Refining a minibinder against an Oerskovia flavodoxin-like protein

The target is a flavodoxin-like domain-containing protein from Oerskovia, possibly just one domain of it: MTNRGENLTAAVVYESMFGNCEKVARQIAAGMATGVPVKVVDVADAVADPSLLDDVDLVVAGGPTHSMSMSRPGTRAEAVQRSGGTVPARNVGLREWCVALPDHSEGTGPRWVTTFDTRTALGRAIPSSASRAAARIITRKGYEMLVPLKSFLVEDAAGPLVDGHMEQAYVWGESIAAALRAKAPLTV

The starting binder is a 66-residue miniprotein: LKKKLNKKEQDKVKEEYKEALLKHWISKGIIQTEEDKKEFLEQMEDAKKAPIDPFMEYMKALLKQN

Computed backbone of the complex, before any changes:
């Protein structure tokens, strides 16, 4: 007998090519862990084995912003070249995870999804990002965002994170955990 | 003083950058399908809400990539 309404759990699912988005994902998860059980899953693993997200109530999904959106095969190939060419070709990113997510009405996915991205400071004033593109797909499938999406800035594609943004990730994680706990029914 | 563009001029510049970037990304294989193009147009409508100077700076950087 599961105690579903009282023990909500989460996963942070991330795409990362240069390591920046992984650092952000783990920091978000660290903040969330202060309030709810949370695991961190590479997006390629989540697509290859959807059972990794079974019994997860909230997915926090994120990836790097490539050219105003989520990565594509062409932009992933370019990112590999920028890294010195040692990373193998990637077929799977945040976009593929979003596309694979079942329609919410089917009842087989998480209850909520929230999105984040990393992007360069040059794009800070541009309201078009990987998190926004992901949210568009996810909300068209009927999912609700638990909290508003968030962007985290990097100085350059290879990093580092802009000063203060790792702390912002942790604090955002705490706020996500609080929001998720508020969904649990009260037990007297 | 930097020349100030009125709203109509700004909209024209943003549209010109949209057309240039679309052509560039098609030629580079970044936009391959009709679904890719639909997403690009949606993303660009959001991006065009930005103030003109950061919009232009970002578009120039994107046109230099690839």

The site on the target combines loops and helices. The loops carry Ser67, Met68, Ser69 and Arg72, along with the stretch from Ala125 to Ser128. The helices contribute Leu122, Gly123, Glu78 and several arginines, including Arg82, Arg95, Arg136 and Arg140. The binder meets this surface mainly with its second and third helices.

Every structure and effect described here comes from computational prediction, not from measurement. Each design is compared with the reference, the best design so far, beginning with the starting binder.

What does Q65K do in the binder's C-terminal loop?

Result: Predicted binding is essentially unchanged. Gln65 only grazes the target's Glu78 and Arg82. A lysine could in principle pair with the glutamate, but here it sits near the like charge of Arg82 and forms no salt bridge. The replacement is not kept.

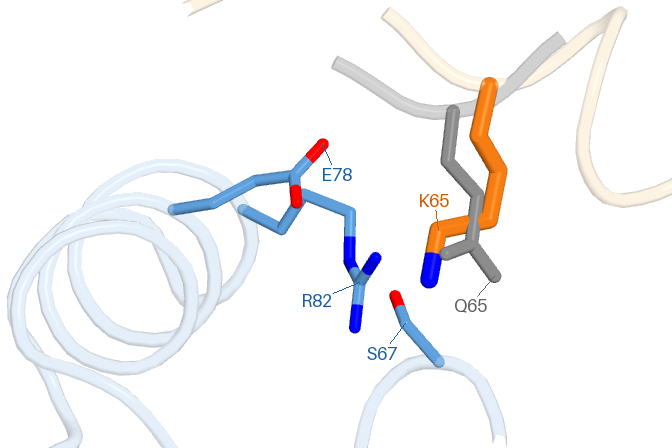
Q65K near the target's Glu78 and Arg82, with the old side chain in gray, the new one in orange and target residues in blue. Each close-up shows one of several predicted models, with close polar atoms joined by dashes; only those that persist from model to model count as bonds in the text.

How does Y58W fare in the binder's third helix?

Result: The design ranks worse and is set aside. Tyr58 rests against the target's Met68, Leu122, Gly123 and Ile126. Tryptophan holds on to Met68 and Ile126 but loses Leu122 and Gly123. Glycine has no side chain, so a neighboring ring can approach closely, and the larger indole probably cannot settle into the same space.

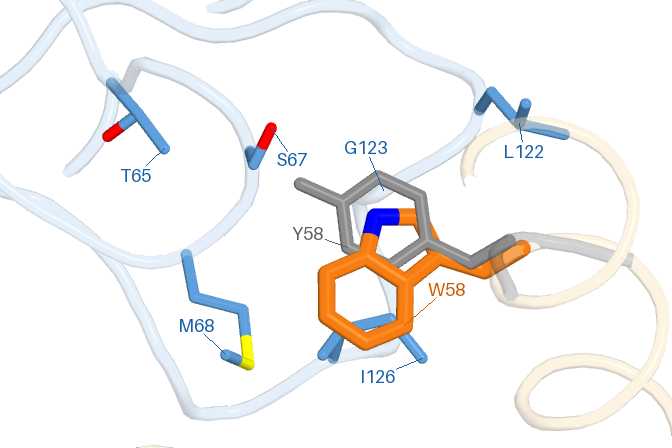
Y58W among the target's Met68, Leu122, Gly123 and Ile126.

What happens with P54I, earlier in the same helix?

Result: Predicted binding is weaker, so Pro54 stays. Proline lies against the target's Ala125, while isoleucine reaches both Ala125 and Ile126. Meanwhile, the binder's Gln43 loses its backbone hydrogen bond with the target's Ser128. The bulkier side chain may shift how the binder sits, and extra hydrophobic contact does not guarantee a better fit.

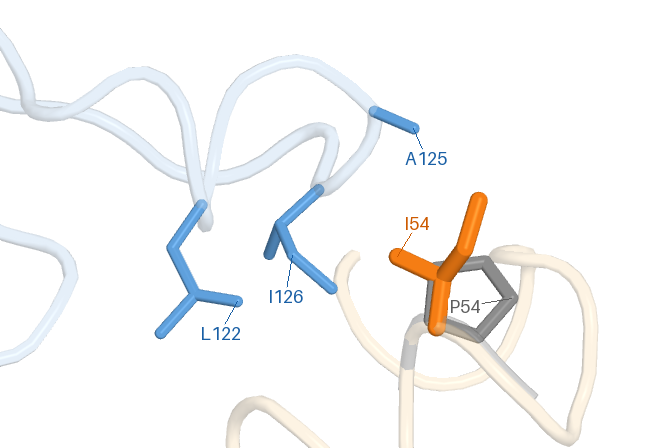
P54I beside the target's Ala125 and Ile126.

What comes of pairing E39Q, in the second helix, with P54E?

Result: The pair comes out behind in the prediction and is dropped. The binder's Glu39 forms salt bridges with the target's Arg72 and Arg95 and a hydrogen bond with Ser69. Neutral glutamine keeps only hydrogen bonds to the arginines. Glu54 still touches Ala125, but the binder's Gln43 trades Ser128 for Ser69, and its Glu57 leaves Leu122. Lost charge pairing is a plausible cause, though either replacement could be responsible.

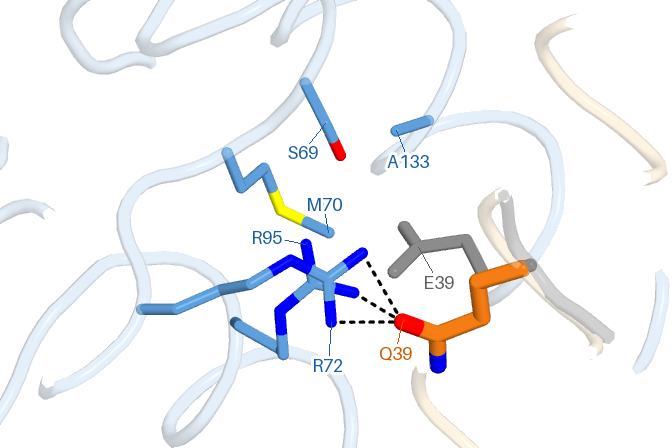
E39Q with the target's Ser69, Arg72 and Arg95.

What is the effect of L62V, late in the third helix?

Result: There is no appreciable change in predicted binding. Leu62 leans on the target's Met68, whereas the shorter valine only brushes Ser67. The binder's Gln43 again switches from Ser128 to Ser69, so that switch need not be costly. The leucine's contact seems dispensable, but with nothing gained the reference stands.

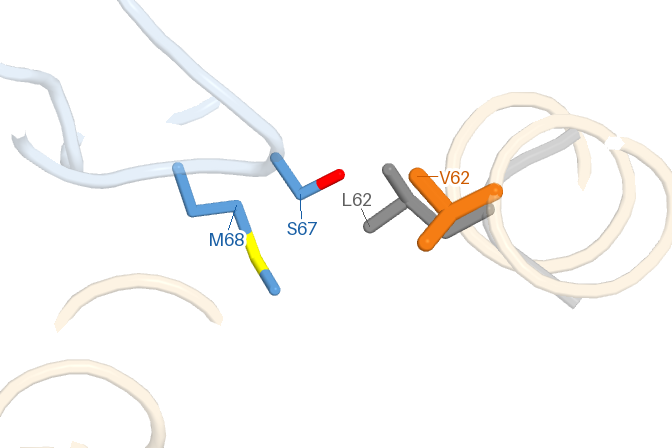
L62V near the target's Ser67 and Met68.

How does the third helix respond to E57P?

Result: The modelled interface deteriorates sharply, and the design is discarded. Glu57 lies against the target's Leu122 in the reference. The proline variant cannot be placed on the target with confidence, so there are no new contacts to interpret. Proline lacks the amide hydrogen that helical bonding needs, and it may distort the helix right beside the binder's Tyr58.

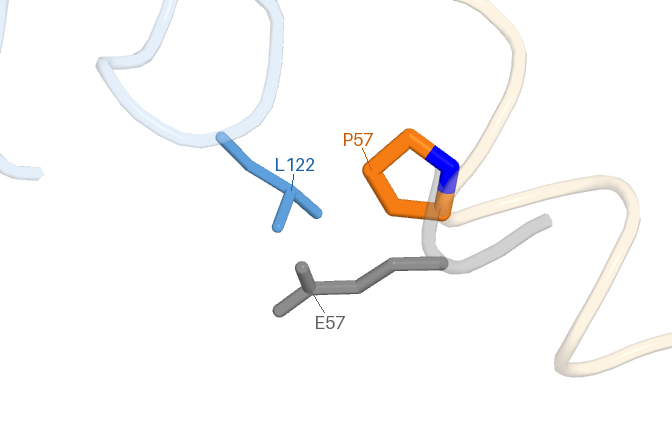
E57P near the target's Leu122, with the variant laid onto the reference pose.

And what about E57A at the same position?

Result: This design ranks about level with the reference, which stays as it is. Alanine gives up most of the contact with the target's Leu122 at no evident cost. It also suits helices well, which suggests that proline's problem lies in the backbone and not in the loss of the glutamate side chain.

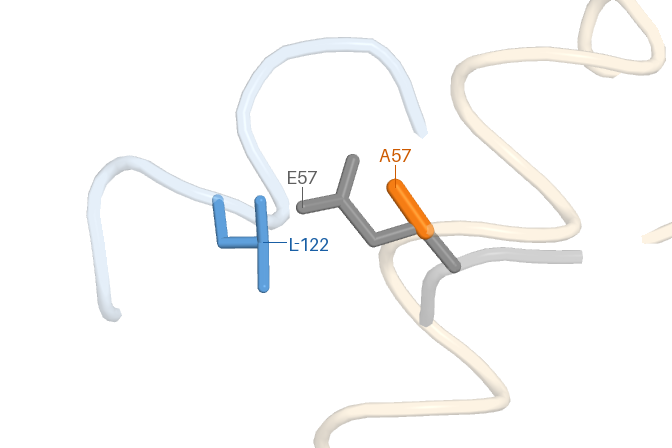
E57A next to the target's Leu122.

What does M44F do in the second helix?

Result: Predicted binding is improved, and this design becomes the reference. Both the old methionine and the new phenylalanine press against the target's Met68. A flat, rigid ring may be the better partner, since aromatic rings interact favorably with methionine's sulfur and methyl group. The binder's Asp46 also gains a salt bridge with the target's Arg132, which could contribute.

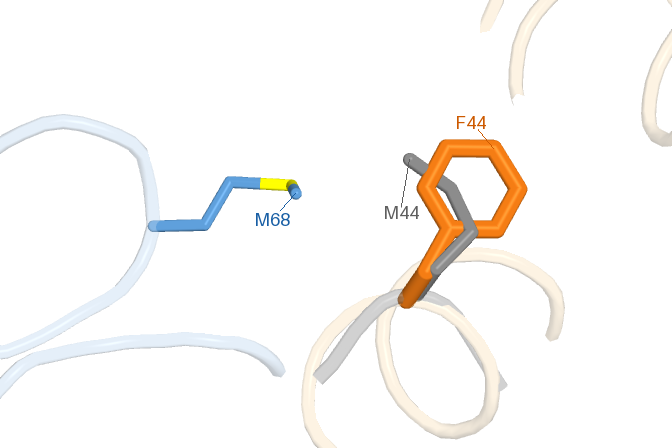
M44F against the target's Met68.

How do E39N and Q43F fare together in the second helix?

Result: Predicted binding is greatly reduced, and neither replacement is kept. In the current reference, the binder's Gln43 touches the target's Ala133 and hydrogen bonds with Ser128, Arg136 and the backbone of Met68 and Ser129. A phenylalanine side chain cannot make those bonds, and the short, neutral Asn39 cannot reproduce Glu39's salt bridges to Arg72 and Arg95. The model finds no reliable placement for this binder, so these are inferences, and the blame cannot be divided.

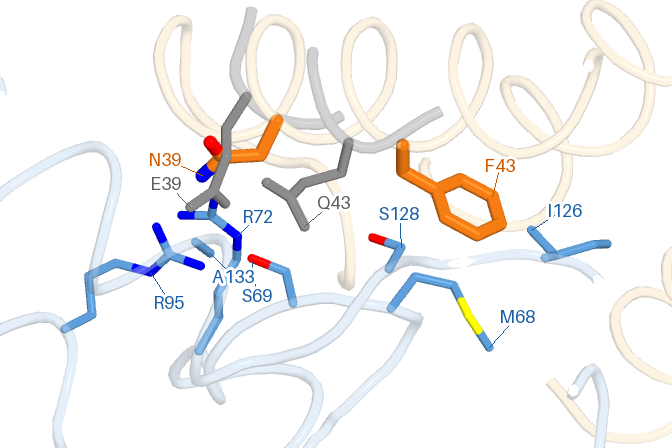
Q43F and E39N near the target's Ser69, Arg72, Arg95, Ser128 and Ala133.

What happens when the only replacement is Q43D?

Result: The modelled interface improves, and Asp43 is carried forward. Aspartate gives up several of glutamine's contacts but keeps the backbone hydrogen bond with the target's Ser128, bonds to Ser69 and forms a salt bridge with Arg136. A short, acidic side chain appears well matched to this polar, positively charged spot. Elsewhere, the binder's Lys28 pairs with Glu78, its Asp46 settles against Ser128 and its Ala47 meets Met68, although its Glu39 lets go of Ser69.

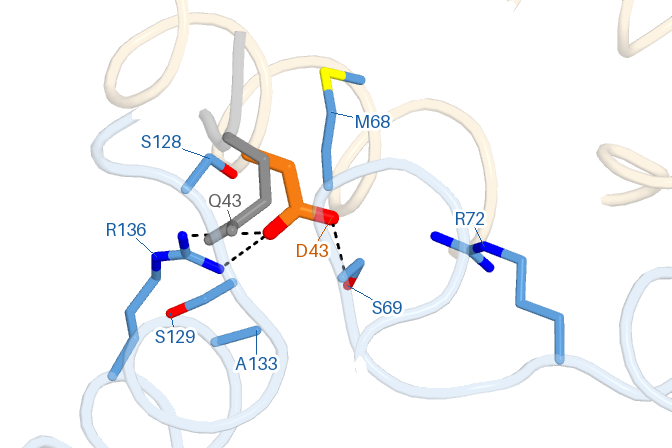
Q43D among the target's Ser69, Ser128 and Arg136.

What does P54A do in the third helix?

Result: Predicted binding holds steady, and the reference keeps its proline. Alanine makes only glancing contact with the target's Ala125 and Ile126, so proline's closer packing on Ala125 seems to count for little. Set beside the isoleucine and glutamate designs, this suggests a position that prefers small residues, though glutamate was never tried alone.

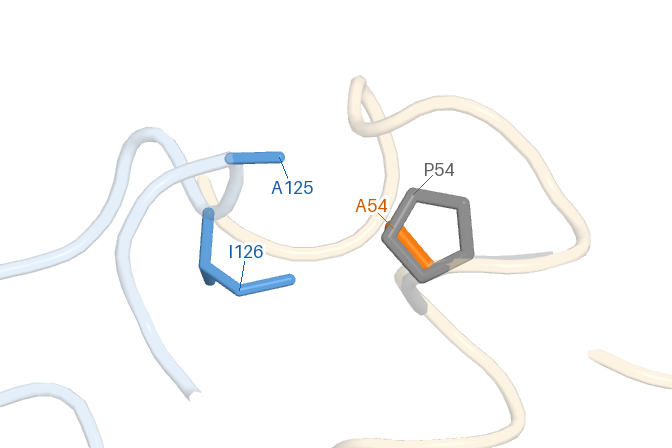
P54A beside the target's Ala125 and Ile126.

What is the effect of N6T, in a loop near the binder's N-terminus?

Result: The ranking is about the same, and the replacement is left out. Neither asparagine nor threonine makes lasting contact with the target. The binder's Glu42 picks up a backbone hydrogen bond with the target's Arg136, but this brings no apparent benefit.

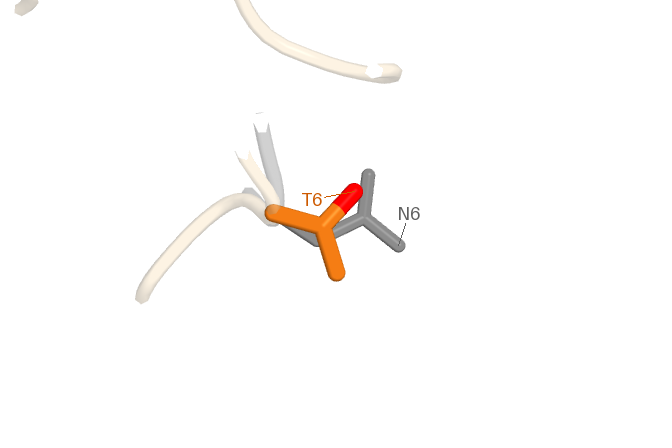
N6T, with no target residue close enough to be drawn.

What comes of H24K and W25Y, neighbors in the first helix?

Result: The pair comes out ahead in the prediction, and both replacements enter the reference. Position 24 has no persistent target contact as either histidine or lysine. Trp25 lies against the target's Ser67 and Met68, while Tyr25 leaves Met68 and adds a hydrogen bond to its packing on Ser67. The binder's Asp36 gains a backbone hydrogen bond with Arg72, and its Met59 takes over from Leu62 against Met68. Tyrosine's new bond is an appealing explanation, but an indirect effect of Lys24 cannot be excluded.

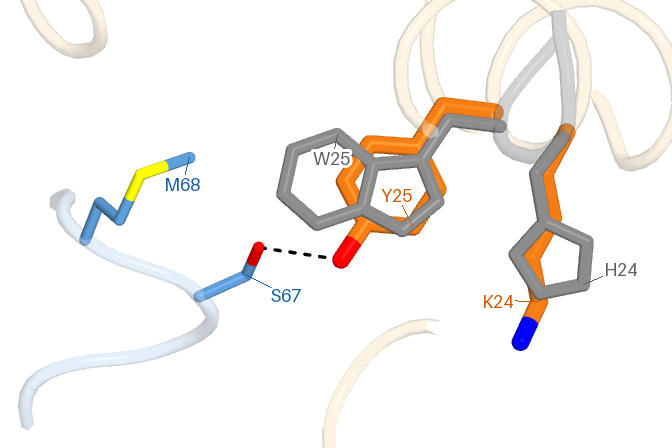
W25Y and H24K, shown with the target's Ser67 and Met68.

How do E57K and Y58F fare together in the third helix?

Result: Predicted binding stays much as it was, so neither is adopted. Lys57 lies against the target's Leu122 just as glutamate does, despite the reversed charge. Phe58 keeps the packing on Met68, Leu122, Gly123 and Ile126, but loses the hydrogen bond that Tyr58 makes to the Met68 backbone in this reference. The binder's Met59 also comes away from Met68.

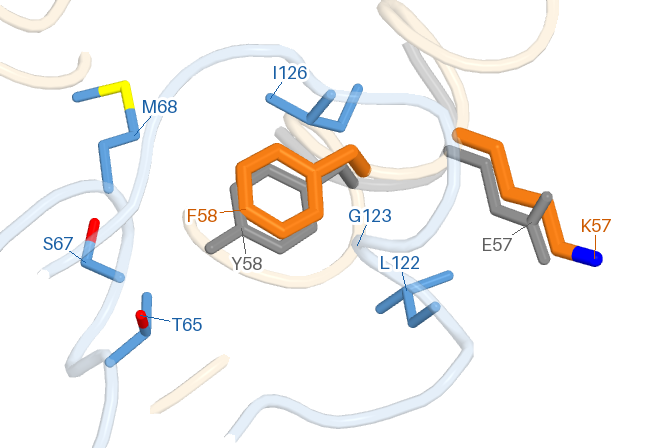
Y58F and E57K, shown with the target's Met68, Leu122, Gly123 and Ile126.

What does Y58F do on its own?

Result: The prediction again shows little difference, and Tyr58 remains. The ring keeps the same target neighbors, while the hydrogen bond and the binder's Met59 contact are lost as before. Together with the tryptophan design, this suggests that ring size and fit matter more than the hydroxyl. It also implies that E57K has little effect in the paired design.

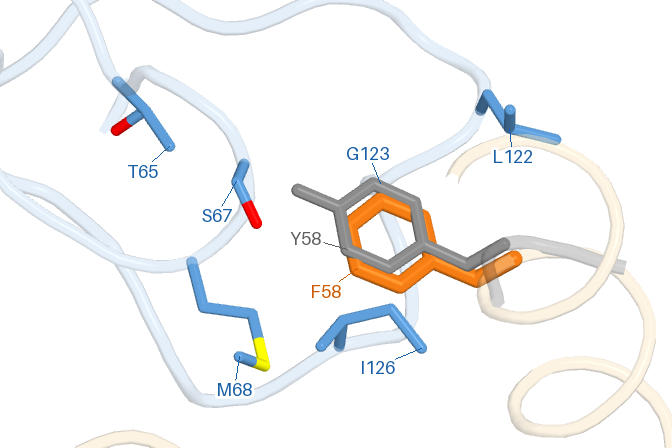
Y58F among the target's Met68, Leu122, Gly123 and Ile126.

What happens with Q65E in the C-terminal loop?

Result: Predicted binding is effectively unchanged, and the replacement is not kept. Gln65 now rests on the target's Arg82, but glutamate ends up near the like charge of Glu78. This mirrors the lysine design. With opposite charges close together on the target, neither sign seems to offer an advantage.

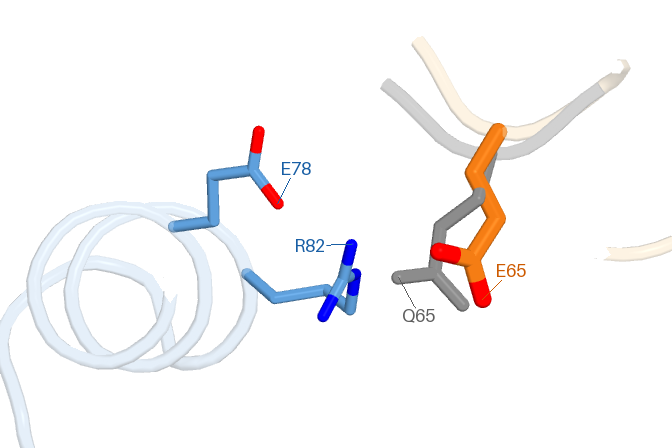
Q65E near the target's Glu78 and Arg82.

The best design overall carries H24K, W25Y, Q43D and M44F. It ranks far better than the starting binder, and its interface is predicted with confidence.

Its sequence is: LKKKLNKKEQDKVKEEYKEALLKKYISKGIIQTEEDKKEFLEDFEDAKKAPIDPFMEYMKALLKQN

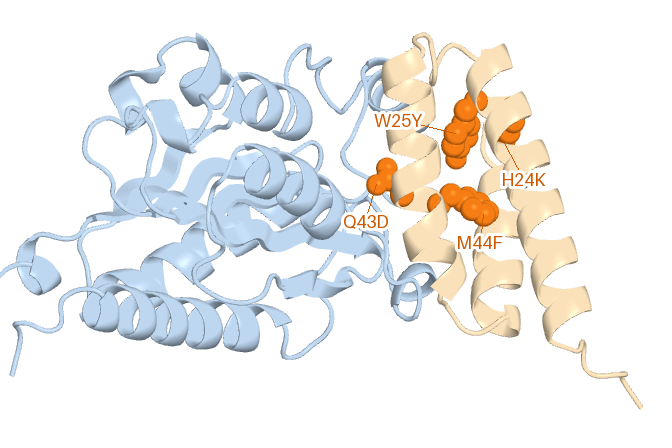
The final complex, with the target in pale blue, the binder in pale orange and the side chains that differ from the start as orange spheres.

The predictions favor a binder that surrounds the target's Met68 with nonpolar side chains, here Phe40, Phe44, Ala47, Tyr58 and Met59. Phenylalanine is preferred to methionine at position 44. At position 58, either tyrosine or phenylalanine spans the patch formed by the target's Met68, Leu122, Gly123 and Ile126. The binder's Tyr25 offers a ring and a hydrogen bond to the target's Ser67, though its benefit is seen only together with Lys24.

They also favor acidic residues along the second helix, facing the target's arginines. The binder's Asp36 and Glu39 meet Arg72, Glu39 also reaches Arg95, Asp43 and Asp46 meet Arg136, and Glu42 meets Arg140. The clearest evidence is for aspartate at position 43, since Glu39 is only ever replaced alongside another residue.

Binder positions 6, 62 and 65 tolerate the replacements tried, and position 57 accepts alanine or lysine. The predictions argue against proline at 57, tryptophan at 58 and a bulky residue such as isoleucine at 54, and they counsel caution about removing the charge at 39 or putting an aromatic ring in the polar site at 43.